The target is a putative methyltransferase from a viral metagenome, possibly one domain of a longer protein; enzymes of this class transfer methyl groups. The site has two faces. One is a helix that mixes aromatic and acidic residues: Phe201, Asp202, Glu203, Tyr205 and Glu206, with Thr209 further along. The other is a run of strand, from Phe213 to Gln220, rich in hydrophobic side chains. Phe191, Glu223, Asn224 and Arg234 lie in loops around them.

Target sequence: MNLDNLPWIHLKDKDAAYQVVKFLPDNPVILEAGCCAAEDTLRFKKIWPESTVYAFEPNPDLYEIAKKNIGDTKGIYLYPYALSDKEEKRTFYMSKFMPGASSFFEDNSKNVEVPQSVLDSLRLTREEYIPSYLDESITVQCLTIDNWRKKNNIGQIDYFWLDAEGAEVLILKGTNETLEKVRVISIEFSFVEFRKGWVQFDELYEFLTTHGFFIHAIWQAHENWCGNAIFLNREII

The binder is an 83-residue minibinder. Its helix 1 and the loop that follows lie against the target's helix, while its helix 3 runs along the strand and the nearby loops.

Starting binder sequence: DEKKKKRKKLVKEIDKLFLQVLRPNRGNKKITPEERRKFYYEIVKKYDELKEQSDDDDDDEEQLEVLENLIDFLEEFLESQEK

This is the structural model for those sequences.
């Protein structure tokens, strides 16, 4: 793959997938926690046509949209389960107006001041933004990556994409055995507790660094409201 | 190799300091902006030590680029915390 011909190469500092191409084989095994409508899932197939992508989305509305968007694309396996630290059925809070913001954690947005840069980008006032979350809940089935990987006889995980709306450390705790088989982790983090119990970056950083990963890149958005980080398994370097 | 041993030690120290700069205030565990700045300056000092020890080796250059990104990120973070 010629990186200079990709349509997004000039934005590489803003897109973790393009930054990690040099660390991955041409046919990576990709694990995507929280695929939403499969936008990034399909982008991964554009970047790595020979990849295998395992995508998880517990929100049933998004799952159906993702399934439709994926269509007949080969090498994508879509699962209607949440990833967590144990196998159980768990309450999942569905956001009515922003389905991609659905989470294990209850809404805390009324106690958080949204940065003006976010409001500007959405073209909303603070009053228009306030009702973005709903208290509607469903029960979802959770899996651990460790059990899923063993059950499906999967070896190497080349690229682990984590964007799970505050559940990232829970997911990583269910990945304890599998982490030594993971080459690269991209993770979205927040400095703000948008939902009660949302994981903070210091917890993510400490977990990953004690499990043999080192940070490769980090950048923030919206006046330190959120950010992205890339971690590499030291055994790969 | 004494160079590699010293570089590993500096990197481990930077990792600990990085966590200290970013740690949120929780209950009665509070870090003042001045304390965060102090840890940040220690990181810059250790980065300078790494830079002085570095040669034109691709591994050393990549390591420095990562640390420069971390330092730039911390400057943005500290500015937001101080306002």
């Amino acid at each position: 793959m010629n990186l200079d011909n990709l349509p997004w190469i000039h934005l590489k500092d803003k897109d973790a997938a393009y930054q990690v191409v040099k660390f991955l084989p041409d046919n990576p095994v990709i694990l995507e926690a929280g695929c939403c409508a499969a936008e990034d899932t399909l982008r991964f197939k554009k970047i790595w046509p020979e990849s295998t992508v395992y995508a998880f989305e517990p929100n049933p509305d998004l799952y159906e949209i993702a399934k439709k968007n994926i269509g007949d694309t080969k090498g994508i396996y879509l699962y209607p389960y949440a990833l967590s630290d144990k196998e159980e059925k768990r309450t999942f809070y569905m956001s009515k107006f922003m389905p991609g913001a659905s989470s294990f954690f209850e809404d805390n947005s009324k106690n958080v001041e949204v940065p003006q840069s976010v409001l500007d980008s959405l073209r909303l006032t603070r009053e228009e933004y306030i009702p973005s979350y709903l208290d509607e809940s469903i029960t979802v089935q959770c899996l651990t990556i460790d059990n899923w990987r063993k059950k499906n006889n999967i070896g190497q995980i080349d690229y682990f994409w984590l964007d799970a709306e505050g559940a990232e450390v829970l997911i990583l705790k269910g990945t304890n055995e599998t982490l030594e088989k993971v080459r690269v982790i991209s993770i979205e983090f927040s400095f703000v507790e948008f939902r009660k119990g949302w994981v903070q970056f210091d917890e993510l950083y400490e977990f990953l660094t004690t499990h043999g990963f080192f940070i490769h890149a980090i950048w923030q958005a919206h006046e330190n409201w959120c950010g992205n980080a890339i971690f590499l398994n030291r055994e790969i370097i | 190799d004494e160079k590699k041993k010293k570089r590993k030690k500096l990197v481990k120290e930077i990792d600990k300091l990085f966590l200290q700069v970013l740690r949120p205030n929780r209950g009665n565990k509070k870090i003042t902006p001045e304390e965060r700045r102090k840890f940040y300056y220690e990181i810059v000092k250790k980065y300078d030590e790494l830079k002085e020890q570095s040669d034109d080796d691709d591994d050393d250059e990549e390591q420095l680029e990562v640390l420069e990104n971390l330092i730039d990120f911390l400057e943005e973070f500290l500015e937001s915390q101080e306002k």

Every structure and every binding outcome described here is computed by a model, not measured in a laboratory.

The first candidate carries two swaps in helix 3, F73M and E76D. In the baseline, Phe73 packs against the target's Phe189, Phe191, Ile218, Trp219 and Gln220, and Glu76 hydrogen-bonds to Gln220. The F73M, E76D variant is predicted to engage the target far less strongly than the baseline does. The model settles on no reliable placement, so the new contacts cannot be read. Losing the aromatic ring at 73 may contribute, but the pair is not separated. The baseline stays.

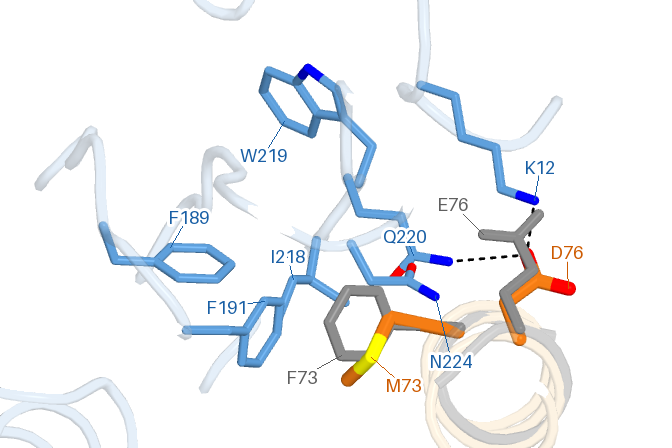
Close-up of F73M and E76D, with the old side chains gray, the new ones orange and target residues, including Phe191, Ile218 and Trp219, blue. Dashes in these pictures mark polar contacts in a single prediction; a bond that most other predictions lack is treated as absent in the text.

The next candidate is E65K, also in helix 3. Glu65 has no steady contact with the target. The predicted verdict on E65K is essentially unchanged binding. Lys65 finds no steady partner either, although the salt bridge between the binder's Asp15 and the target's Arg234 drops out of the model. A position pointing away from the target would plausibly tolerate such a charge reversal. The swap is not carried forward.

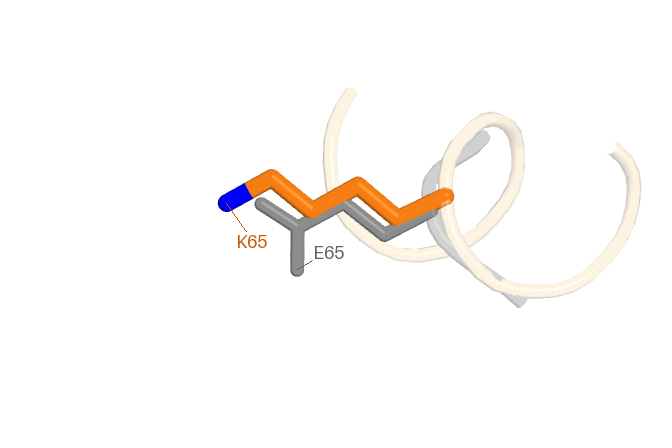
Close-up of E65K, with no target residue close enough to be drawn.

V66S changes a helix 3 residue that packs on the target's His216. Carrying V66S, the binder is expected to attach to the target far less firmly. Yet Ser66 still packs on His216, and its side chain gains a hydrogen bond to that residue's backbone. The visible contacts do not explain so large a drop. The baseline is kept.

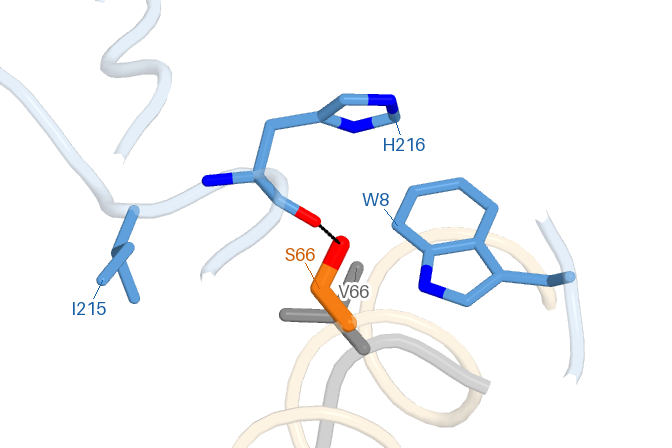
Close-up of V66S beside the target's Trp8, Ile215 and His216.

R26V lies in the loop after helix 1, where Arg26 forms a salt bridge with the target's Asp202. Predicted affinity for the target after R26V is greatly reduced. Val26 makes no steady contact. Asp15 now packs on Tyr205, but Phe73 loses Phe189 and Glu76 loses its hydrogen bond to Gln220. The likely reason is charge: valine has none to offer Asp202. The baseline holds.

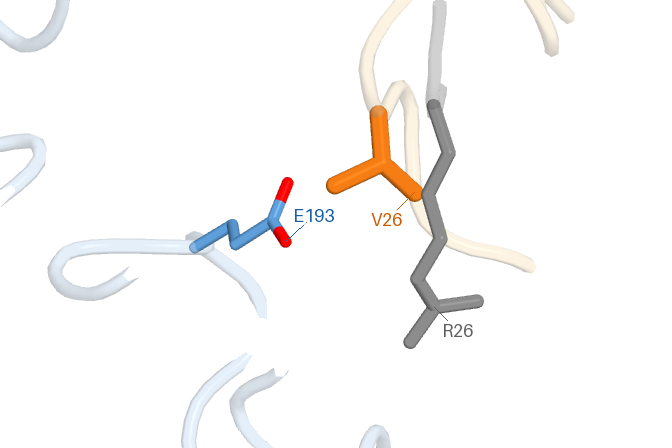
Close-up of R26V near the target's Glu193, with the old binder laid onto the new pose.

F77L sits towards the end of helix 3, where Phe77 packs on the target's Phe191. Following F77L, the modelled binder–target complex shows impaired binding. Leu77 touches both Phe191 and Asn224, and Arg26 gains a salt bridge with Glu203, while Asp15 loses its own with Arg234. Leucine lacks an aromatic ring to set against Phe191, which may be the cost. The swap is dropped.

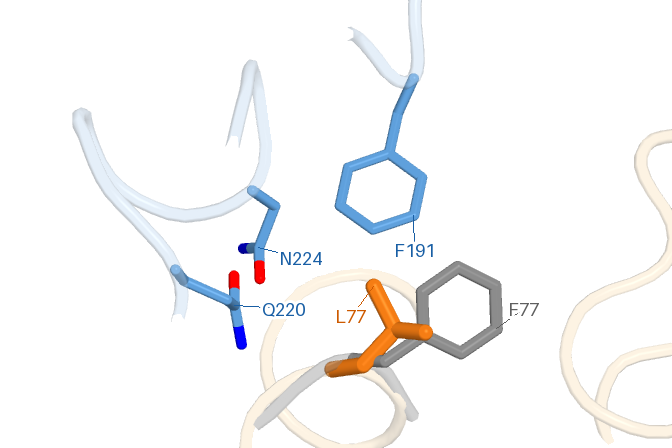
Close-up of F77L with the target's Phe191, Gln220 and Asn224.

Four swaps come together in the next candidate: R26W, V66L, F73D and F77L. In the baseline, Arg26 pairs with Asp202, Val66 packs on His216, Phe73 covers the patch from Phe189 to Gln220, and Phe77 meets Phe191. This variant is predicted to engage the target less strongly than the baseline does. The binder takes up a different pose. Trp26 packs on Val192, Asn224 and Trp225, and its side chain hydrogen-bonds to the backbone of Glu223; Leu66 packs on Phe23 and Phe214. Asp73 has no steady contact, and Leu77 only grazes Trp8 and Gln220. A charged aspartate is a poor match for a hydrophobic patch, though the damage cannot be apportioned among the four. The baseline remains.

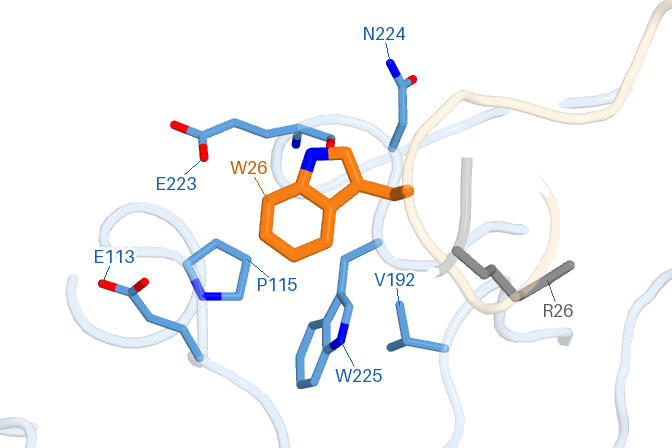
Close-up of R26W near target residues including Val192, Glu223 and Trp225, with the old binder laid onto the new pose.

D15E is a single swap in helix 1. Asp15 hydrogen-bonds to the target's Tyr205 and forms a salt bridge with Arg234. The predicted verdict on D15E is improved binding. Glu15 keeps the salt bridge, while the hydrogen bond to Tyr205 now comes from its backbone. Nearby, Arg23 gains a salt bridge with Glu206. Glutamate keeps the negative charge on a longer side chain, which may suit Arg234 better. D15E joins the baseline.

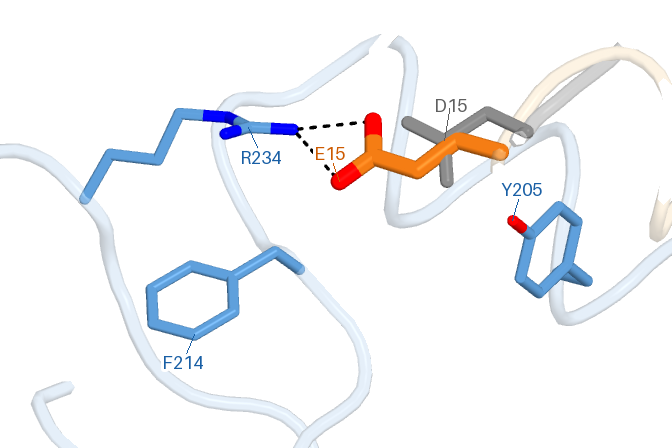
Close-up of D15E with the target's Tyr205, Phe214 and Arg234.

Building on that, a candidate combines L22V, D59E, E65K and V66S. Leu22 packs on the target's Phe201 and Val66 on His216; Asp59 and Glu65 have no steady contacts. Carrying these four swaps, the binder is expected to attach to the target more firmly. Val22 stays on Phe201, Glu59 just brushes Ile237, Lys65 remains free, and the side chain of Ser66 hydrogen-bonds to the backbone of His216. Pro24 loses Gln200 and Phe73 loses Phe189. Serine's polarity may suit exposed strand backbone, but V66S alone fared far worse in the original binder, so no single swap can take the credit. All four are carried forward.

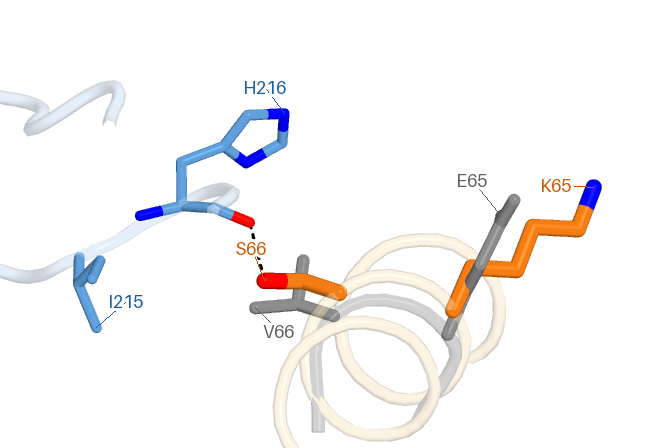
Close-up of V66S and E65K with the target's Ile215 and His216.

R23N and L70R are tried together. Arg23, in the loop, forms salt bridges with the target's Asp202 and Glu206; Leu70, in helix 3, packs on Ile215 and Ile218. Predicted affinity for the target after R23N and L70R is greatly reduced. No trustworthy placement emerges, so the new contacts are unknown. The charges look unfavorable: asparagine cannot pair with the acids, and arginine brings a charge to the isoleucines. Neither swap is kept.

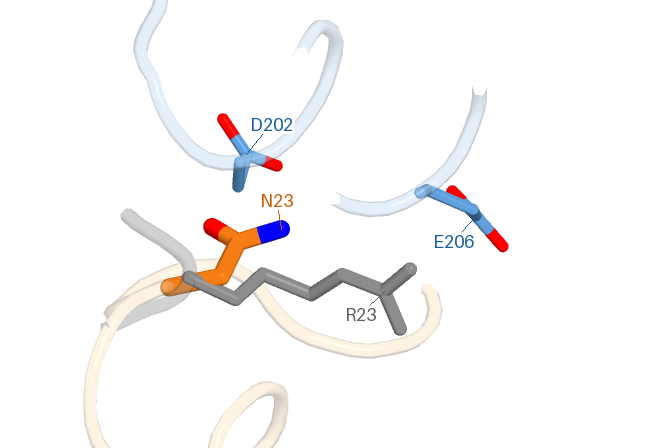
Close-up of R23N with the target's Asp202 and Glu206, the variant laid onto the earlier design's pose.

The next candidate joins L19Y, P24K, F73M and F77P. Leu19 packs on the target's Asp202, Tyr205 and Glu206, and Pro24 on Asp202; Phe73 covers Phe191, Ile218, Trp219 and Gln220, and Phe77 packs on Phe191. Following these swaps, the modelled binder–target complex shows severely impaired binding. The pose shifts. Tyr19 packs on Phe191, Phe201 and Asp202 and hydrogen-bonds to Asp202, Met73 reaches only Ala217, and Lys24 and Pro77 have no steady contact. Proline tends to disrupt helices, a probable liability at 77, but the swaps are not separated. The baseline stands.

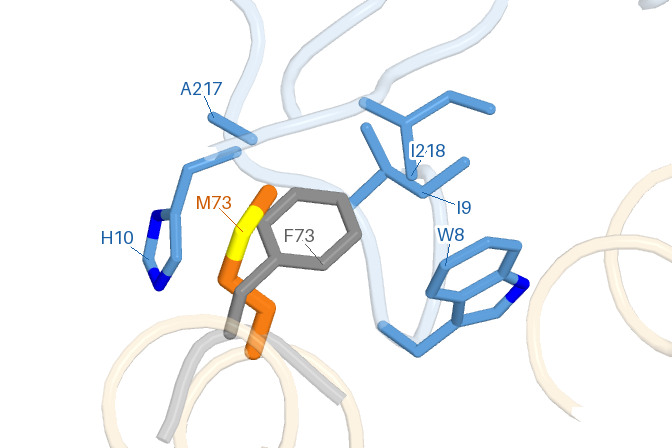
Close-up of F73M near target residues including Trp8, Ala217 and Ile218, with the old binder laid onto the new pose.

L19Q and E62N come next. Leu19 packs on the target's Asp202, Tyr205 and Glu206, while Glu62, in helix 3, forms a salt bridge with Lys22. The L19Q, E62N variant is predicted to engage the target far less strongly than the baseline does. The side chain of Gln19 hydrogen-bonds to the backbone of Asp202 and packs on Asp202 and Tyr205; Asn62 has no steady contact. Val22 gains Asp202, Pro24 gains Gln200 and Ser66 hydrogen-bonds to His216, but Arg23 loses both salt bridges. Lost charge pairing is a plausible cause, shared between the swaps. The baseline is unchanged.

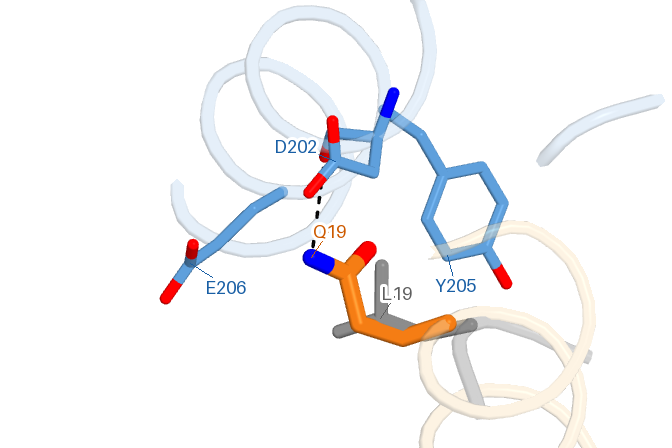
Close-up of L19Q with the target's Asp202, Tyr205 and Glu206.

L70Q and S80N both fall in helix 3. Leu70 packs on the target's Ile215 and Ile218, and Ser80 on Asn224. The predicted verdict on L70Q with S80N is improved binding. Gln70 keeps Ile215, while Asn80 packs on Glu223 and Asn224 and hydrogen-bonds to Asn224. Elsewhere, Val22 gains Asp202 and Phe73 regains Phe189; the Ser66 hydrogen bond moves from the backbone of His216 to that of Ile215, and Glu76 loses its hydrogen bond to Gln220. Asparagine's larger polar side chain may suit Asn224, though the pair shares the credit. Both swaps enter the baseline.

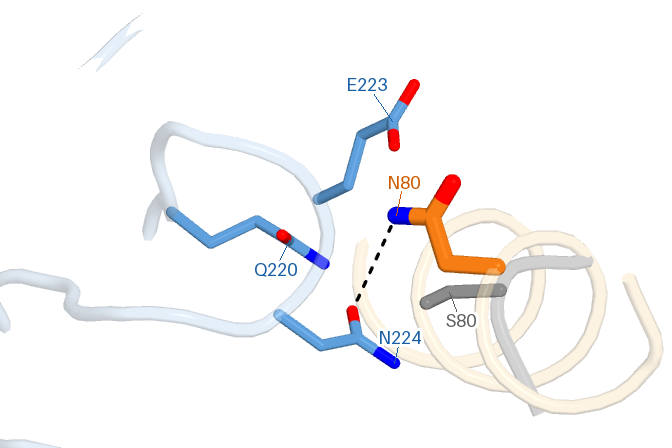
Close-up of S80N with the target's Gln220, Glu223 and Asn224.

S66L is paired with F77W. Ser66 hydrogen-bonds through its side chain to the backbone of the target's Ile215 and packs on His216; Phe77 packs on Phe191 and Asn224, with a hydrogen bond from its backbone to Asn224. Carrying S66L and F77W, the binder is expected to attach to the target less firmly. Leu66 packs on Phe214 and His216, and Trp77 repeats the contacts of Phe77. Glu76 regains its hydrogen bond to Gln220, but Glu15 loses Tyr205, Val22 loses Asp202 and Phe73 loses Phe189. Leucine's side chain cannot replace serine's hydrogen bond, one possible cost. The baseline holds.

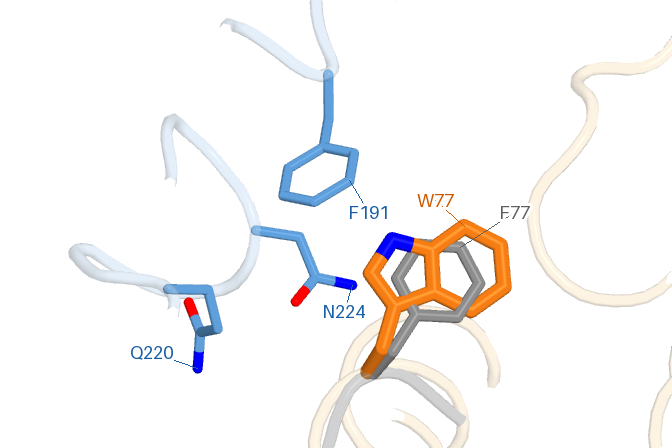
Close-up of F77W with the target's Phe191, Gln220 and Asn224.

S66Y and F73M change the same serine and the phenylalanine that packs on Phe189, Phe191, Ile218, Trp219 and Gln220 of the target. Predicted affinity for the target after S66Y and F73M is greatly reduced. Again no dependable placement is found, and the new contacts stay unknown. Methionine's lack of a ring may matter, as may tyrosine's bulk at 66. Neither is carried forward.

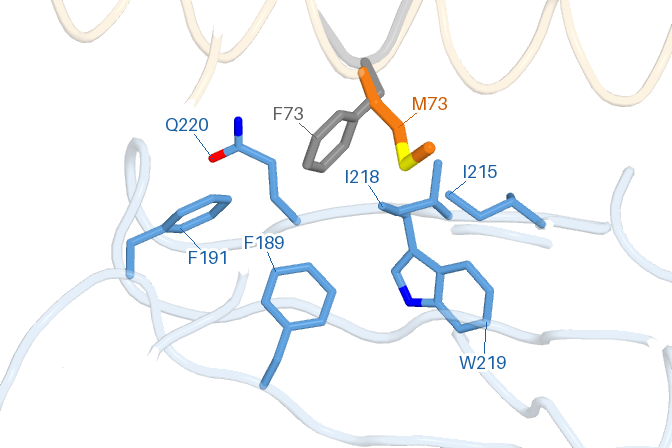
Close-up of F73M with target residues including Phe189, Phe191 and Trp219, the variant laid onto the earlier design's pose.

Another candidate carries E15R, R26S, E76D and F77Y. Glu15 packs on the target's Tyr205 and Thr209 and forms a salt bridge with Arg234; Arg26 pairs with Asp202, Glu76 packs on Gln220, and Phe77 meets Phe191 and Asn224. Following these swaps, the modelled binder–target complex shows impaired binding. Arg15 keeps Tyr205 and Thr209 but sets like charge near Arg234. Ser26 has no steady contact, Asp76 only skims Gln220 and Asn224, and Tyr77 keeps the contacts of Phe77. The Asn69 hydrogen bond moves from the backbone of Ile218 to that of His216, while Phe73 loses Phe189 and Lys83 its salt bridge with Glu223. Lost charge pairing is the likeliest common thread. The baseline stays.

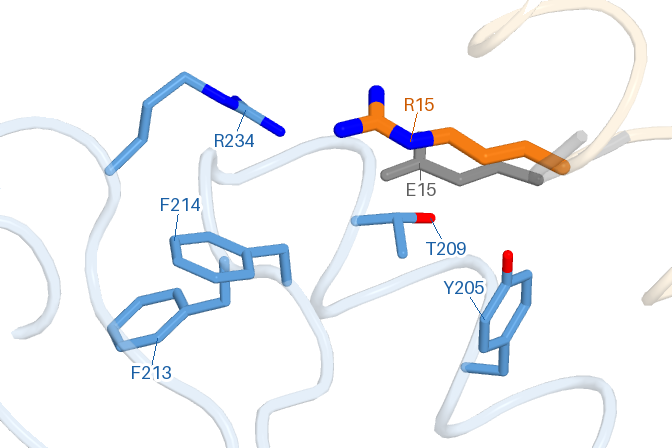
Close-up of E15R with target residues including Tyr205, Thr209 and Arg234.

Q81E is a single swap near the end of helix 3, where Gln81 only brushes the target's Asn224. The Q81E variant is predicted to engage the target about as strongly as the baseline does. Glu81 forms a hydrogen bond to Asn224, and the contacts do not show why this brings no gain. The swap is not adopted.

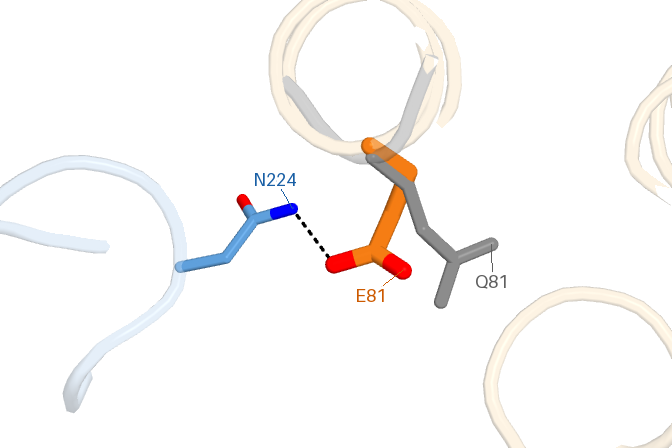
Close-up of Q81E with the target's Asn224.

E15D, R26K, Q81K and K83I are tested together. Glu15 bridges to the target's Arg234 and packs on Tyr205 and Thr209, Arg26 pairs with Asp202, Gln81 brushes Asn224, and Lys83 forms a salt bridge with Glu223. The predicted verdict on this combination is reduced binding. Asp15 hydrogen-bonds to Tyr205 but no longer bridges to Arg234. Lys26 barely meets Val199 and Asp202, Lys81 hydrogen-bonds to Asn224 through its backbone, and Ile83 packs on Phe191 and Asn224. Val22 and Arg23 both lose Asp202. Weakened charge pairing again offers a plausible reason, without singling out one swap. The baseline is retained.

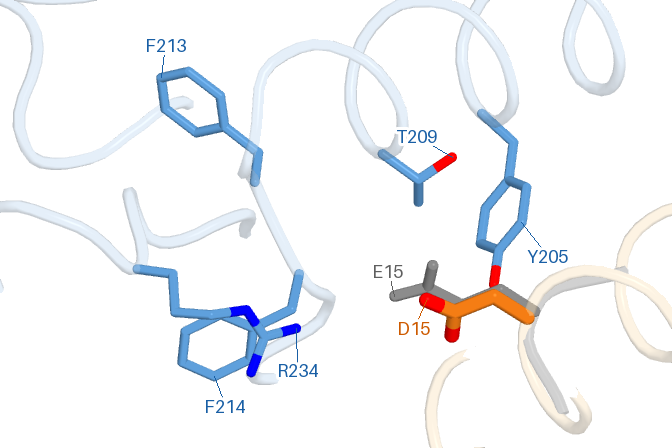
Close-up of E15D with target residues including Tyr205, Thr209 and Arg234.

The best design overall is therefore the candidate that added L70Q and S80N to D15E, L22V, D59E, E65K and V66S. It is predicted to bind far better than the starting binder, through a confidently modelled interface.

Best binder sequence: DEKKKKRKKLVKEIEKLFLQVVRPNRGNKKITPEERRKFYYEIVKKYDELKEQSDDDDEDEEQLKSLENQIDFLEEFLENQEK

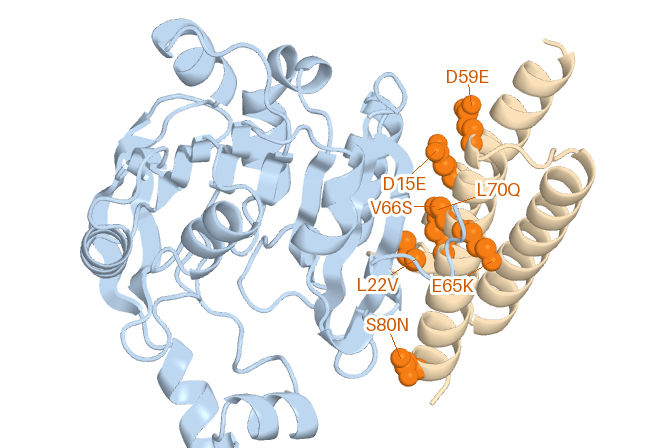
The whole final complex, with the target pale blue, the binder pale orange and the side chains that differ from the start shown as orange spheres.

What this target wants, as far as the predictions show, is a binder that is aromatic in the middle of helix 3 and carefully charged around it. They favor phenylalanine at 73, against Phe191, Ile218 and Trp219; every candidate with methionine or aspartate there does worse, always alongside other swaps. They favor phenylalanine at 77 too: leucine alone is worse, and tryptophan, tyrosine and proline appear only in combinations that lose.

Charge should complement the target. Position 15 favors glutamate facing Arg234, the one gain traced to a single swap. Position 26 favors arginine facing Asp202: valine alone is far worse, and tryptophan, serine and lysine all occur in weaker combinations. Arg23 opposite the acidic helix, Glu62 opposite Lys22 and Lys83 opposite Glu223 also look worth keeping, though none was tested alone.

Leucine at 19 and valine at 22 suit the target's helix, the first supported only by losing combinations and the second only by a winning one. Along the strand, small or uncharged polar residues at 66 and 70 belong to the best design, as does asparagine at 80 beside Asn224. Serine at 66 keeps a caveat, since it hurt when introduced alone. Positions 65 and 81 appear tolerant of the single swaps tried.

The predictions advise against replacing the phenylalanines of helix 3, placing positive charge near Arg234, or giving up the arginine that meets Asp202.